# Shaping a nanobody against a Microvirga DUF2384 protein

The target, a DUF2384 domain-containing protein from Microvirga: MSAAPAASIQSHDAAIVAKAVSRAAERLGLPGKVLGATIGLSEPSISRLKKGSYVLAPDSKSFELAILFLRAYRSLDAIVGGDATVAGRWLNSFNTALNARPVDAIQRITGLYQIIEYLDSRRAPL

The starting nanobody, numbered sequentially along its chain: QVQLQQSGGGLVQAGGSLRLSCAASGRTSSYYIEGWFRQAPGKEREFVGGIIKKLEFETYADSVRGRFTISRDDAKATVYLQMNSLKPEDTAVYYCATGGGGRSVYDPGYYDIWGQGTQVTVSS

Co-folded model of the target and the binder:
């Protein structure tokens, strides 16, 4: 009996996502308060997440927001060629197309979607 | 093959302005990180500023921030470096660069395509 593919987002996948979120936030220089607002977790929960002691449940709203955050991060990272310093500076600079600093926009679900759409449309290959 | 052709340098008095141009030819639609560097006699090539077209984003070295501005004309595939309030310390050969990848866009080793260089001389 083979396992259903969509249900394979189990405890080990949740741990992978949590680690990836923590790594991405560290590389971007995101304060815990900002990351918490982005994925819907309190600052204490973010602290536990970064230490590997917070269970990010796969069926939670925070897990879904974490996946969206990682999508944005991967697109940004690809555009800047892996330069996290440039990525962080872009996040903190006002963007006229978004009418906001991206770091502020990602803290609201509508803004996070706008950032994903913005970055995905600009990630076009050669 | 992408090639970068520079123009616009010269001699100017301190406090003056110059505009450098860097025109790209070849397959340029995918080159979205474009940098400016300079090299004074006896010194290593240093970062001046850069533009990331796809992010509508510019970054500058602290020594030129507020005085230099990068802009891009997509129709001409040309990047400009507007240099205002020039100082004798700005005297150098200026290079534009693009392409590549690596650790940091601030590092000359990030770029694999370079313009030929344009002399800028600022007299006191």
């Amino acid at each position: 009996m083979s396992a259903a593919p969509a249900a394979s987002i189990q405890s080990h996948d949740a741990a992978i996502v949590a680690k990836a979120v923590s790594r991405a936030a560290e590389r971007l220089g995101l304060p815990g308060k900002v990351l918490g607002a982005t994925i819907g977790l309190s600052e204490p929960s973010i602290s536990r997440l970064k230490k590997g002691s917070y269970v990010l449940a796969p069926d939670s709203k925070s897990f879904e927001l974490a996946i969206l955050f990682l999508r944005a991060y991967r697109s940004l990272d690809a555009i800047v060629g892996g330069d996290a310093t440039v990525a962080g500076r872009w996040l903190n600079s006002f963007n006229t197309a978004l009418n906001a600093r991206p770091v502020d926009a990602i803290q609201r679900i509508t803004g996070l979607y706008q950032i994903i759409e913005y970055l995905d449309s600009r990630r076009a290959p050669l | 093959q992408v090639q970068l052709q520079q123009s616009g340098g010269g001699l100017v008095q301190a406090g003056g302005s110059l505009r450098l141009s860097c025109a790209a030819s070849g397959r340029t639609s995918s080159y979205y990180i474009e940098g400016w560097f300079r090299q004074a006699p006896g010194k290593e090539r240093e970062f001046v500023g850069g533009i990331i077209k796809k992010l509508e984003f510019e970054t500058y070295a602290d020594s030129v921030r507020g005085r230099f501005t990068i802009s891009r004309d997509d129709a001409k595939a040309t990047v400009y470096l507007q240099m205002n309030s020039l100082k004798p310390e700005d005297t150098a050969v200026y290079y534009c660069a693009t392409g590549g990848g690596g650790r940091s866009v601030y590092d000359p080793g990030y770029y694999d395509i370079w313009g030929q260089g344009t002399q800028v001389t600022v007299s006191s």

All structures and effects on binding are predicted by a model, not measured.

## Around target V86 and R89

Binder Y106, in CDR3, rests against target T85, V86 and R89 and hydrogen-bonds to R89, while I52, in CDR2, grazes target I79, V80 and V86. What happens with I52L and Y106Q together?

Result: The mutant ranks worse than the starting design, which remains the reference. Its position on the target is uncertain. Losing the aromatic ring may matter, but either substitution could be responsible.

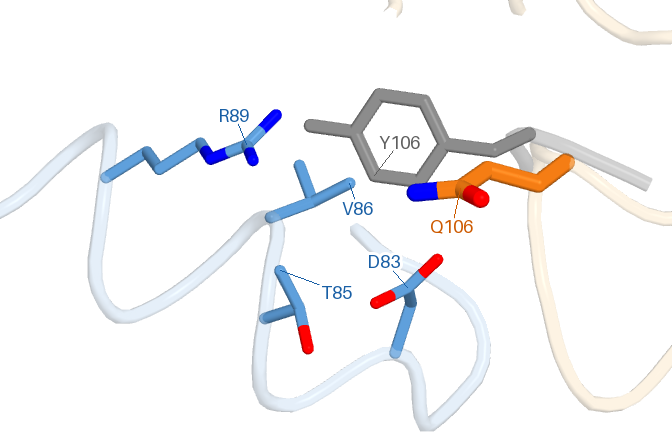
Y106Q beside target D83, T85, V86 and R89, with the old side chain gray, the new one orange and the target blue. The close-ups each come from a single predicted structure, whose polar contacts are dashed; a bond that most other predictions lack is treated as absent in the text.

What if Y106W alone offers a larger ring to target T85, V86 and R89?

Result: Predicted affinity decreases, and no reliable binding geometry emerges. Aromatic character alone seems insufficient; tyrosine's size or hydroxyl may matter.

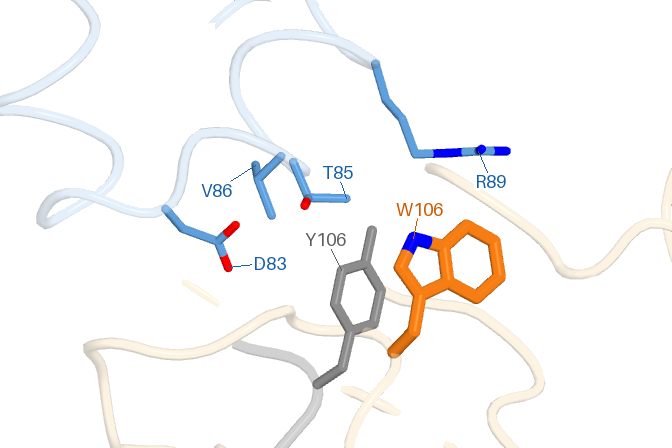
Y106W beside target D83, T85, V86 and R89.

Binder T59 also hydrogen-bonds to target R89. How does T59W fare?

Result: It underperforms in silico and cannot be placed with confidence. Tryptophan removes a hydroxyl and adds considerable bulk, either of which could be costly.

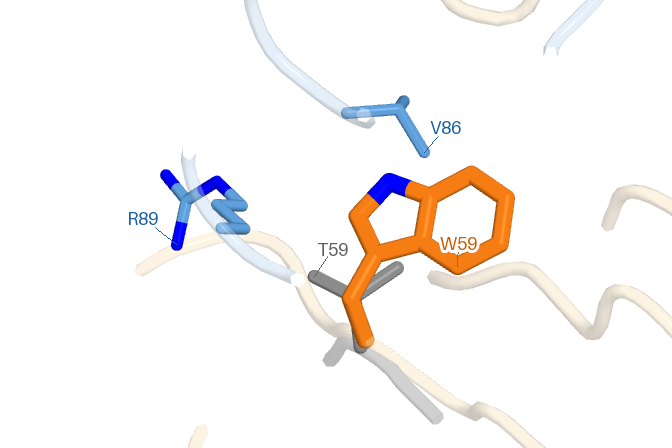
T59W with target V86 and R89.

Binder F57 lies against target V86, R89, W90 and S93, sharing V86 and R89 with binder Y106. What follows from F57M with Y106P?

Result: A predicted loss, with no dependable structure. Removing both rings may strip away packing, and proline could also distort CDR3.

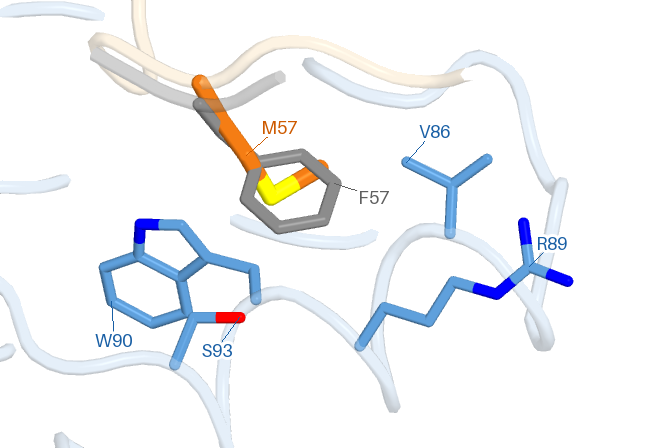
F57M among target V86, R89, W90 and S93.

## CDR2, from target R122 to V86

Binder K54 leans on target R122, bonds to it through its own backbone, and hydrogen-bonds to the backbone of target A124. What if K54R accompanies F57Y, at the ring touching target W90?

Result: The mutant ranks about the same, so the reference stands. Y57 keeps the ring's contacts, and R54 holds R122 but loses A124. Binder G102 gains a backbone hydrogen bond with target G81, perhaps offsetting that loss.

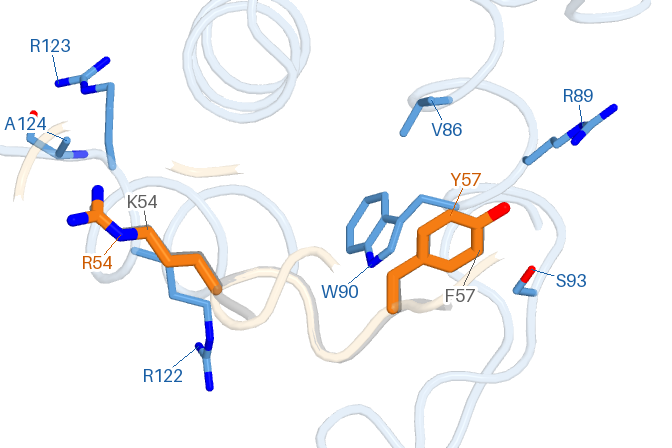
K54R and F57Y with target V86, R89, W90, S93 and R122 to A124.

And K54R alone, replacing the lysine that reaches target R122 and A124?

Result: This is expected to be a weaker binder, and its placement is unclear. F57Y apparently compensates for arginine in the paired mutant, though its contacts do not show how.

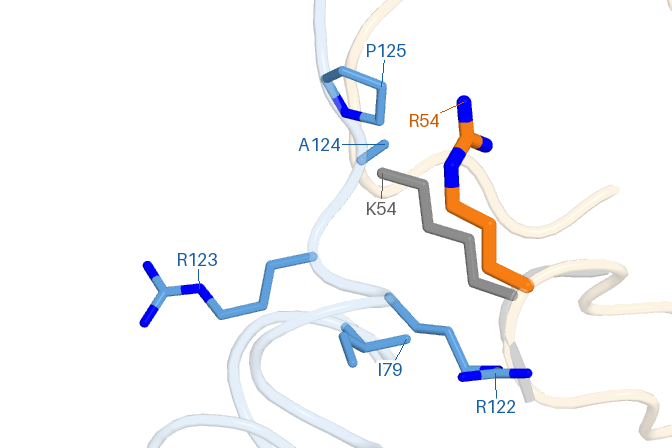
K54R near target I79 and R122 to P125.

Binder T59 bonds to target R89, while Y110, in CDR3, only brushes target V80 and G81. What do T59Y and Y110F do together?

Result: A large predicted gain makes this the new reference. Y59 trades the R89 bond for packing against target V86, and F110 just skims G81. Elsewhere, binder Y32 gains a hydrogen bond to the target I79 backbone and binder I52 settles against target V80, while binder L55 loses its target L76 contact and its backbone bond to target W90. Tyrosine may cover the hydrophobic valine in a way tryptophan cannot, but neither substitution can be credited alone.

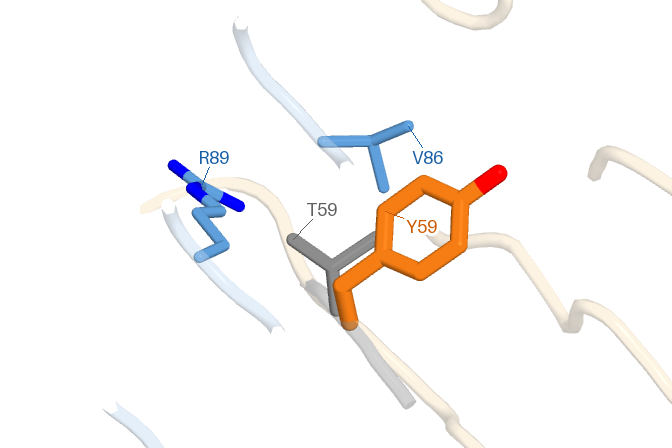
T59Y with target V86 and R89.

In this reference, binder F57 still meets target V86, R89, W90 and S93, and binder Y106 touches target D83, T85, V86 and R89. How do F57W and Y106Q compare?

Result: The mutant ranks far worse. W57 loses S93, and Q106 retains only V86, with no bond to R89. Binder Y32 loses its hydrogen bond, and binder I33 and I52 lose packing on target V80 and V86, respectively. The original rings may help seat the wider interface.

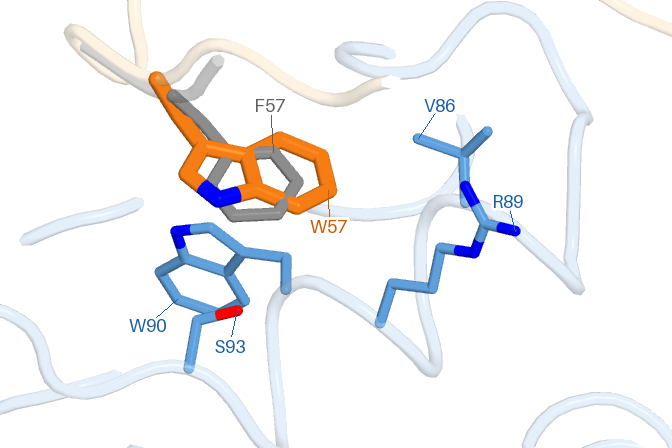
F57W among target V86, R89, W90 and S93.

## CDR3 and the target loop around D83

Binder S104 hydrogen-bonds to target D83. What does S104H bring?

Result: Predicted affinity decreases sharply, leaving no trustworthy model of the complex. Histidine can also donate a hydrogen bond, so its size or geometry is the likelier problem.

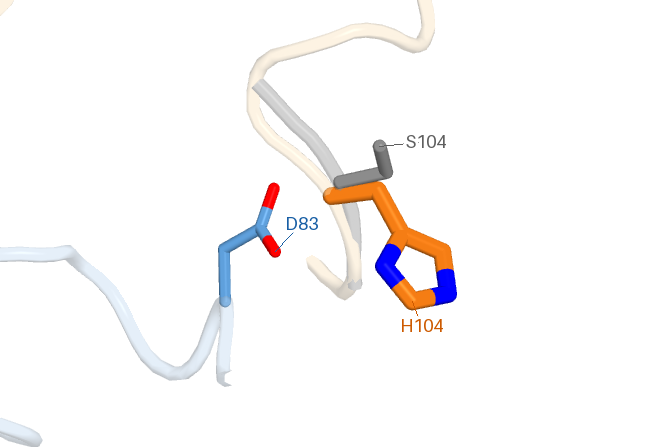
S104H beside target D83.

Binder G100 makes no consistent contact with the target. Does G100L matter?

Result: It outperforms the reference in silico and replaces it. L100 makes no consistent contact either, so contacts do not explain the gain. Leucine might restrain a flexible CDR3.

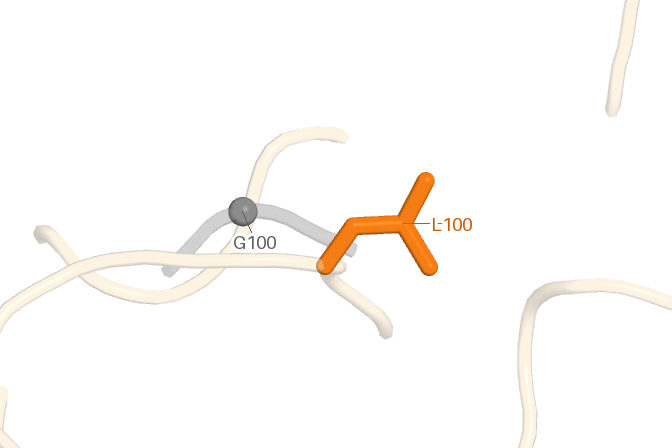
G100L, with no target residue close enough to draw.

Binder R103 lightly touches target G81, G82 and D83, next to the bond between binder S104 and D83. What if R103S and S104R swap the two side chains?

Result: A large predicted loss, with the binding geometry unresolved. Arginine could in principle pair with aspartate, but this mutant and S104H both fit the idea that position 104 has little room. R103S may contribute too.

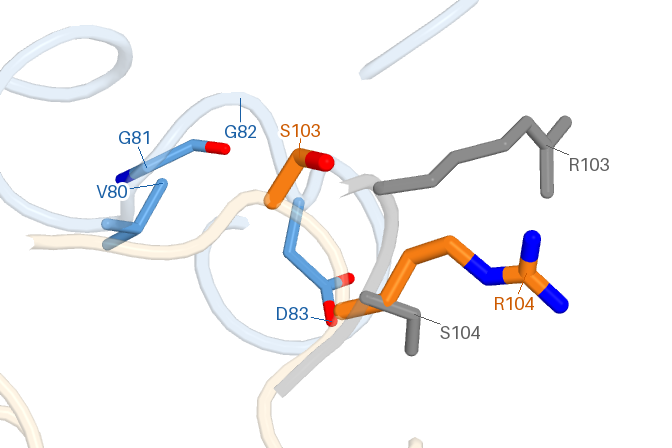
R103S and S104R, laid onto the earlier design's pose, with target V80, G81, G82 and D83.

## The hydrophobic surface around target V80 and W90

Binder I52 now sits against target V80 and V86, and binder Y59 against V86. How do I52Y and Y59H fare?

Result: The pair ranks far worse and yields no convincing placement. Tyrosine may crowd position 52, and the more polar histidine may cover valine poorly.

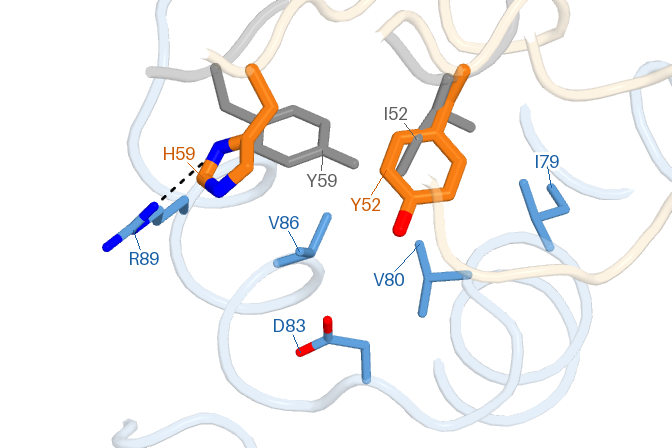
I52Y and Y59H with target I79, V80, D83, V86 and R89.

Binder V105 nestles against target D83 and V86, its backbone bonding to D83, while binder R103 grazes target G81 to D83. What about R103M with V105L?

Result: The mutant is expected to be a much weaker binder, and its contacts cannot be read reliably. Leucine might displace the backbone bond, or removing arginine might reduce attraction to the acidic D83.

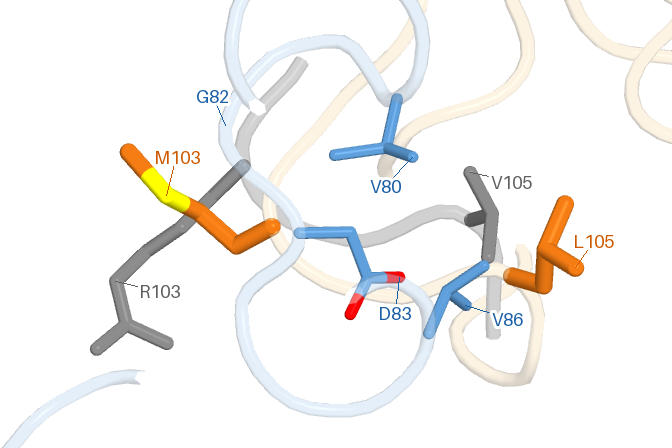
R103M and V105L with target V80, G82, D83 and V86.

Binder K54 now hydrogen-bonds to the backbone of target R122, R123 and A124. Binder L55 contacts target L76, I79 and W90, and its backbone bonds to target Y118. What comes of K54D with L55I?

Result: The mutant underperforms by a wide margin in silico, with no clear binding arrangement. Aspartate lacks lysine's reach and cannot donate side-chain hydrogen bonds to backbone carbonyls, while isoleucine branches closer to the main chain than leucine. Either could upset the fit.

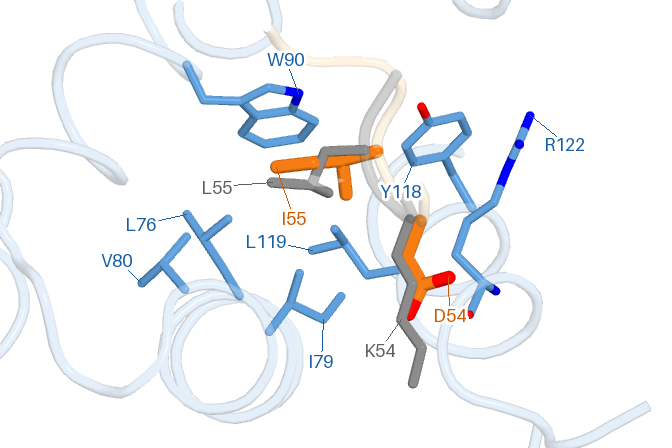
K54D and L55I with target L76, I79, V80, W90, Y118, L119 and R122.

## The margins of CDR2 and CDR3

Neither binder K53 nor G101 touches the target consistently. What do K53R and G101R change?

Result: Predicted affinity increases, and the mutant becomes the reference. R53 still has no stable contact, but R101 lies against target G81. Binder F110 also closes onto G81 and binder G102 bonds with it backbone to backbone, while binder S104 loses its bond to target D83. Glycine leaves its backbone accessible, so a closer fit there plausibly helps, although the two substitutions are not tested separately.

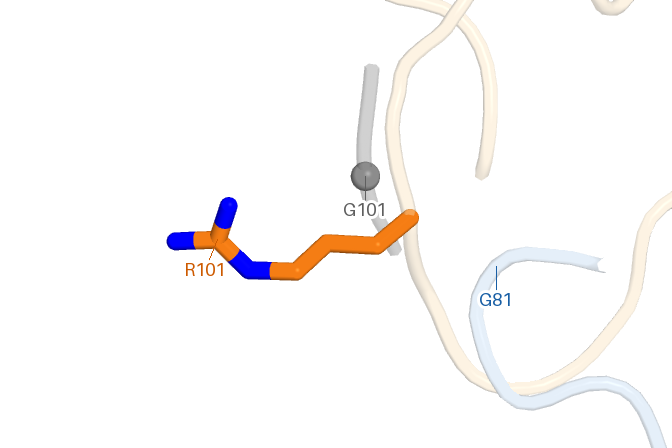
G101R beside target G81.

## The whole interface

The best design carries K53R, T59Y, G100L, G101R and Y110F. It ranks far better than the start, with a confidently modelled interface.

Its sequence: QVQLQQSGGGLVQAGGSLRLSCAASGRTSSYYIEGWFRQAPGKEREFVGGIIRKLEFEYYADSVRGRFTISRDDAKATVYLQMNSLKPEDTAVYYCATGLRGRSVYDPGFYDIWGQGTQVTVSS

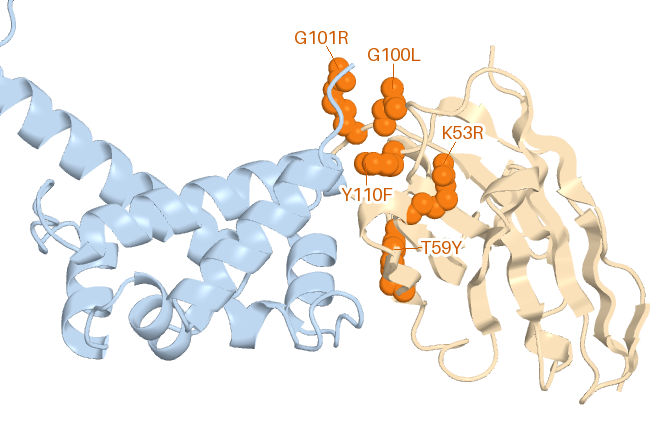
The final complex, with the target pale blue, the binder pale orange and side chains that differ from the start as orange spheres.

What does this target want? The predictions favor hydrophobic cover for target I79, V80, V86 and W90, supplied by aliphatic binder residues at 33, 52, 55 and 105 and single aromatic rings at 32, 57 and 59. They favor tyrosine at 106 to pack against and bond with target R89, and lysine at 54 beside target R122. Backbone hydrogen bonds from binder 54, 55, 102 and 105 complete the interface.

In CDR3, the predictions prefer leucine at 100, a small serine at 104, and a close approach to target G81, made here by R101 and F110. They argue against tryptophan at 59 or 106 and bulk at 104. More tentatively, since the evidence comes from paired substitutions, they also disfavor a ring at 52, an acid at 54, removing R103 and altering the branching at 55 or 105.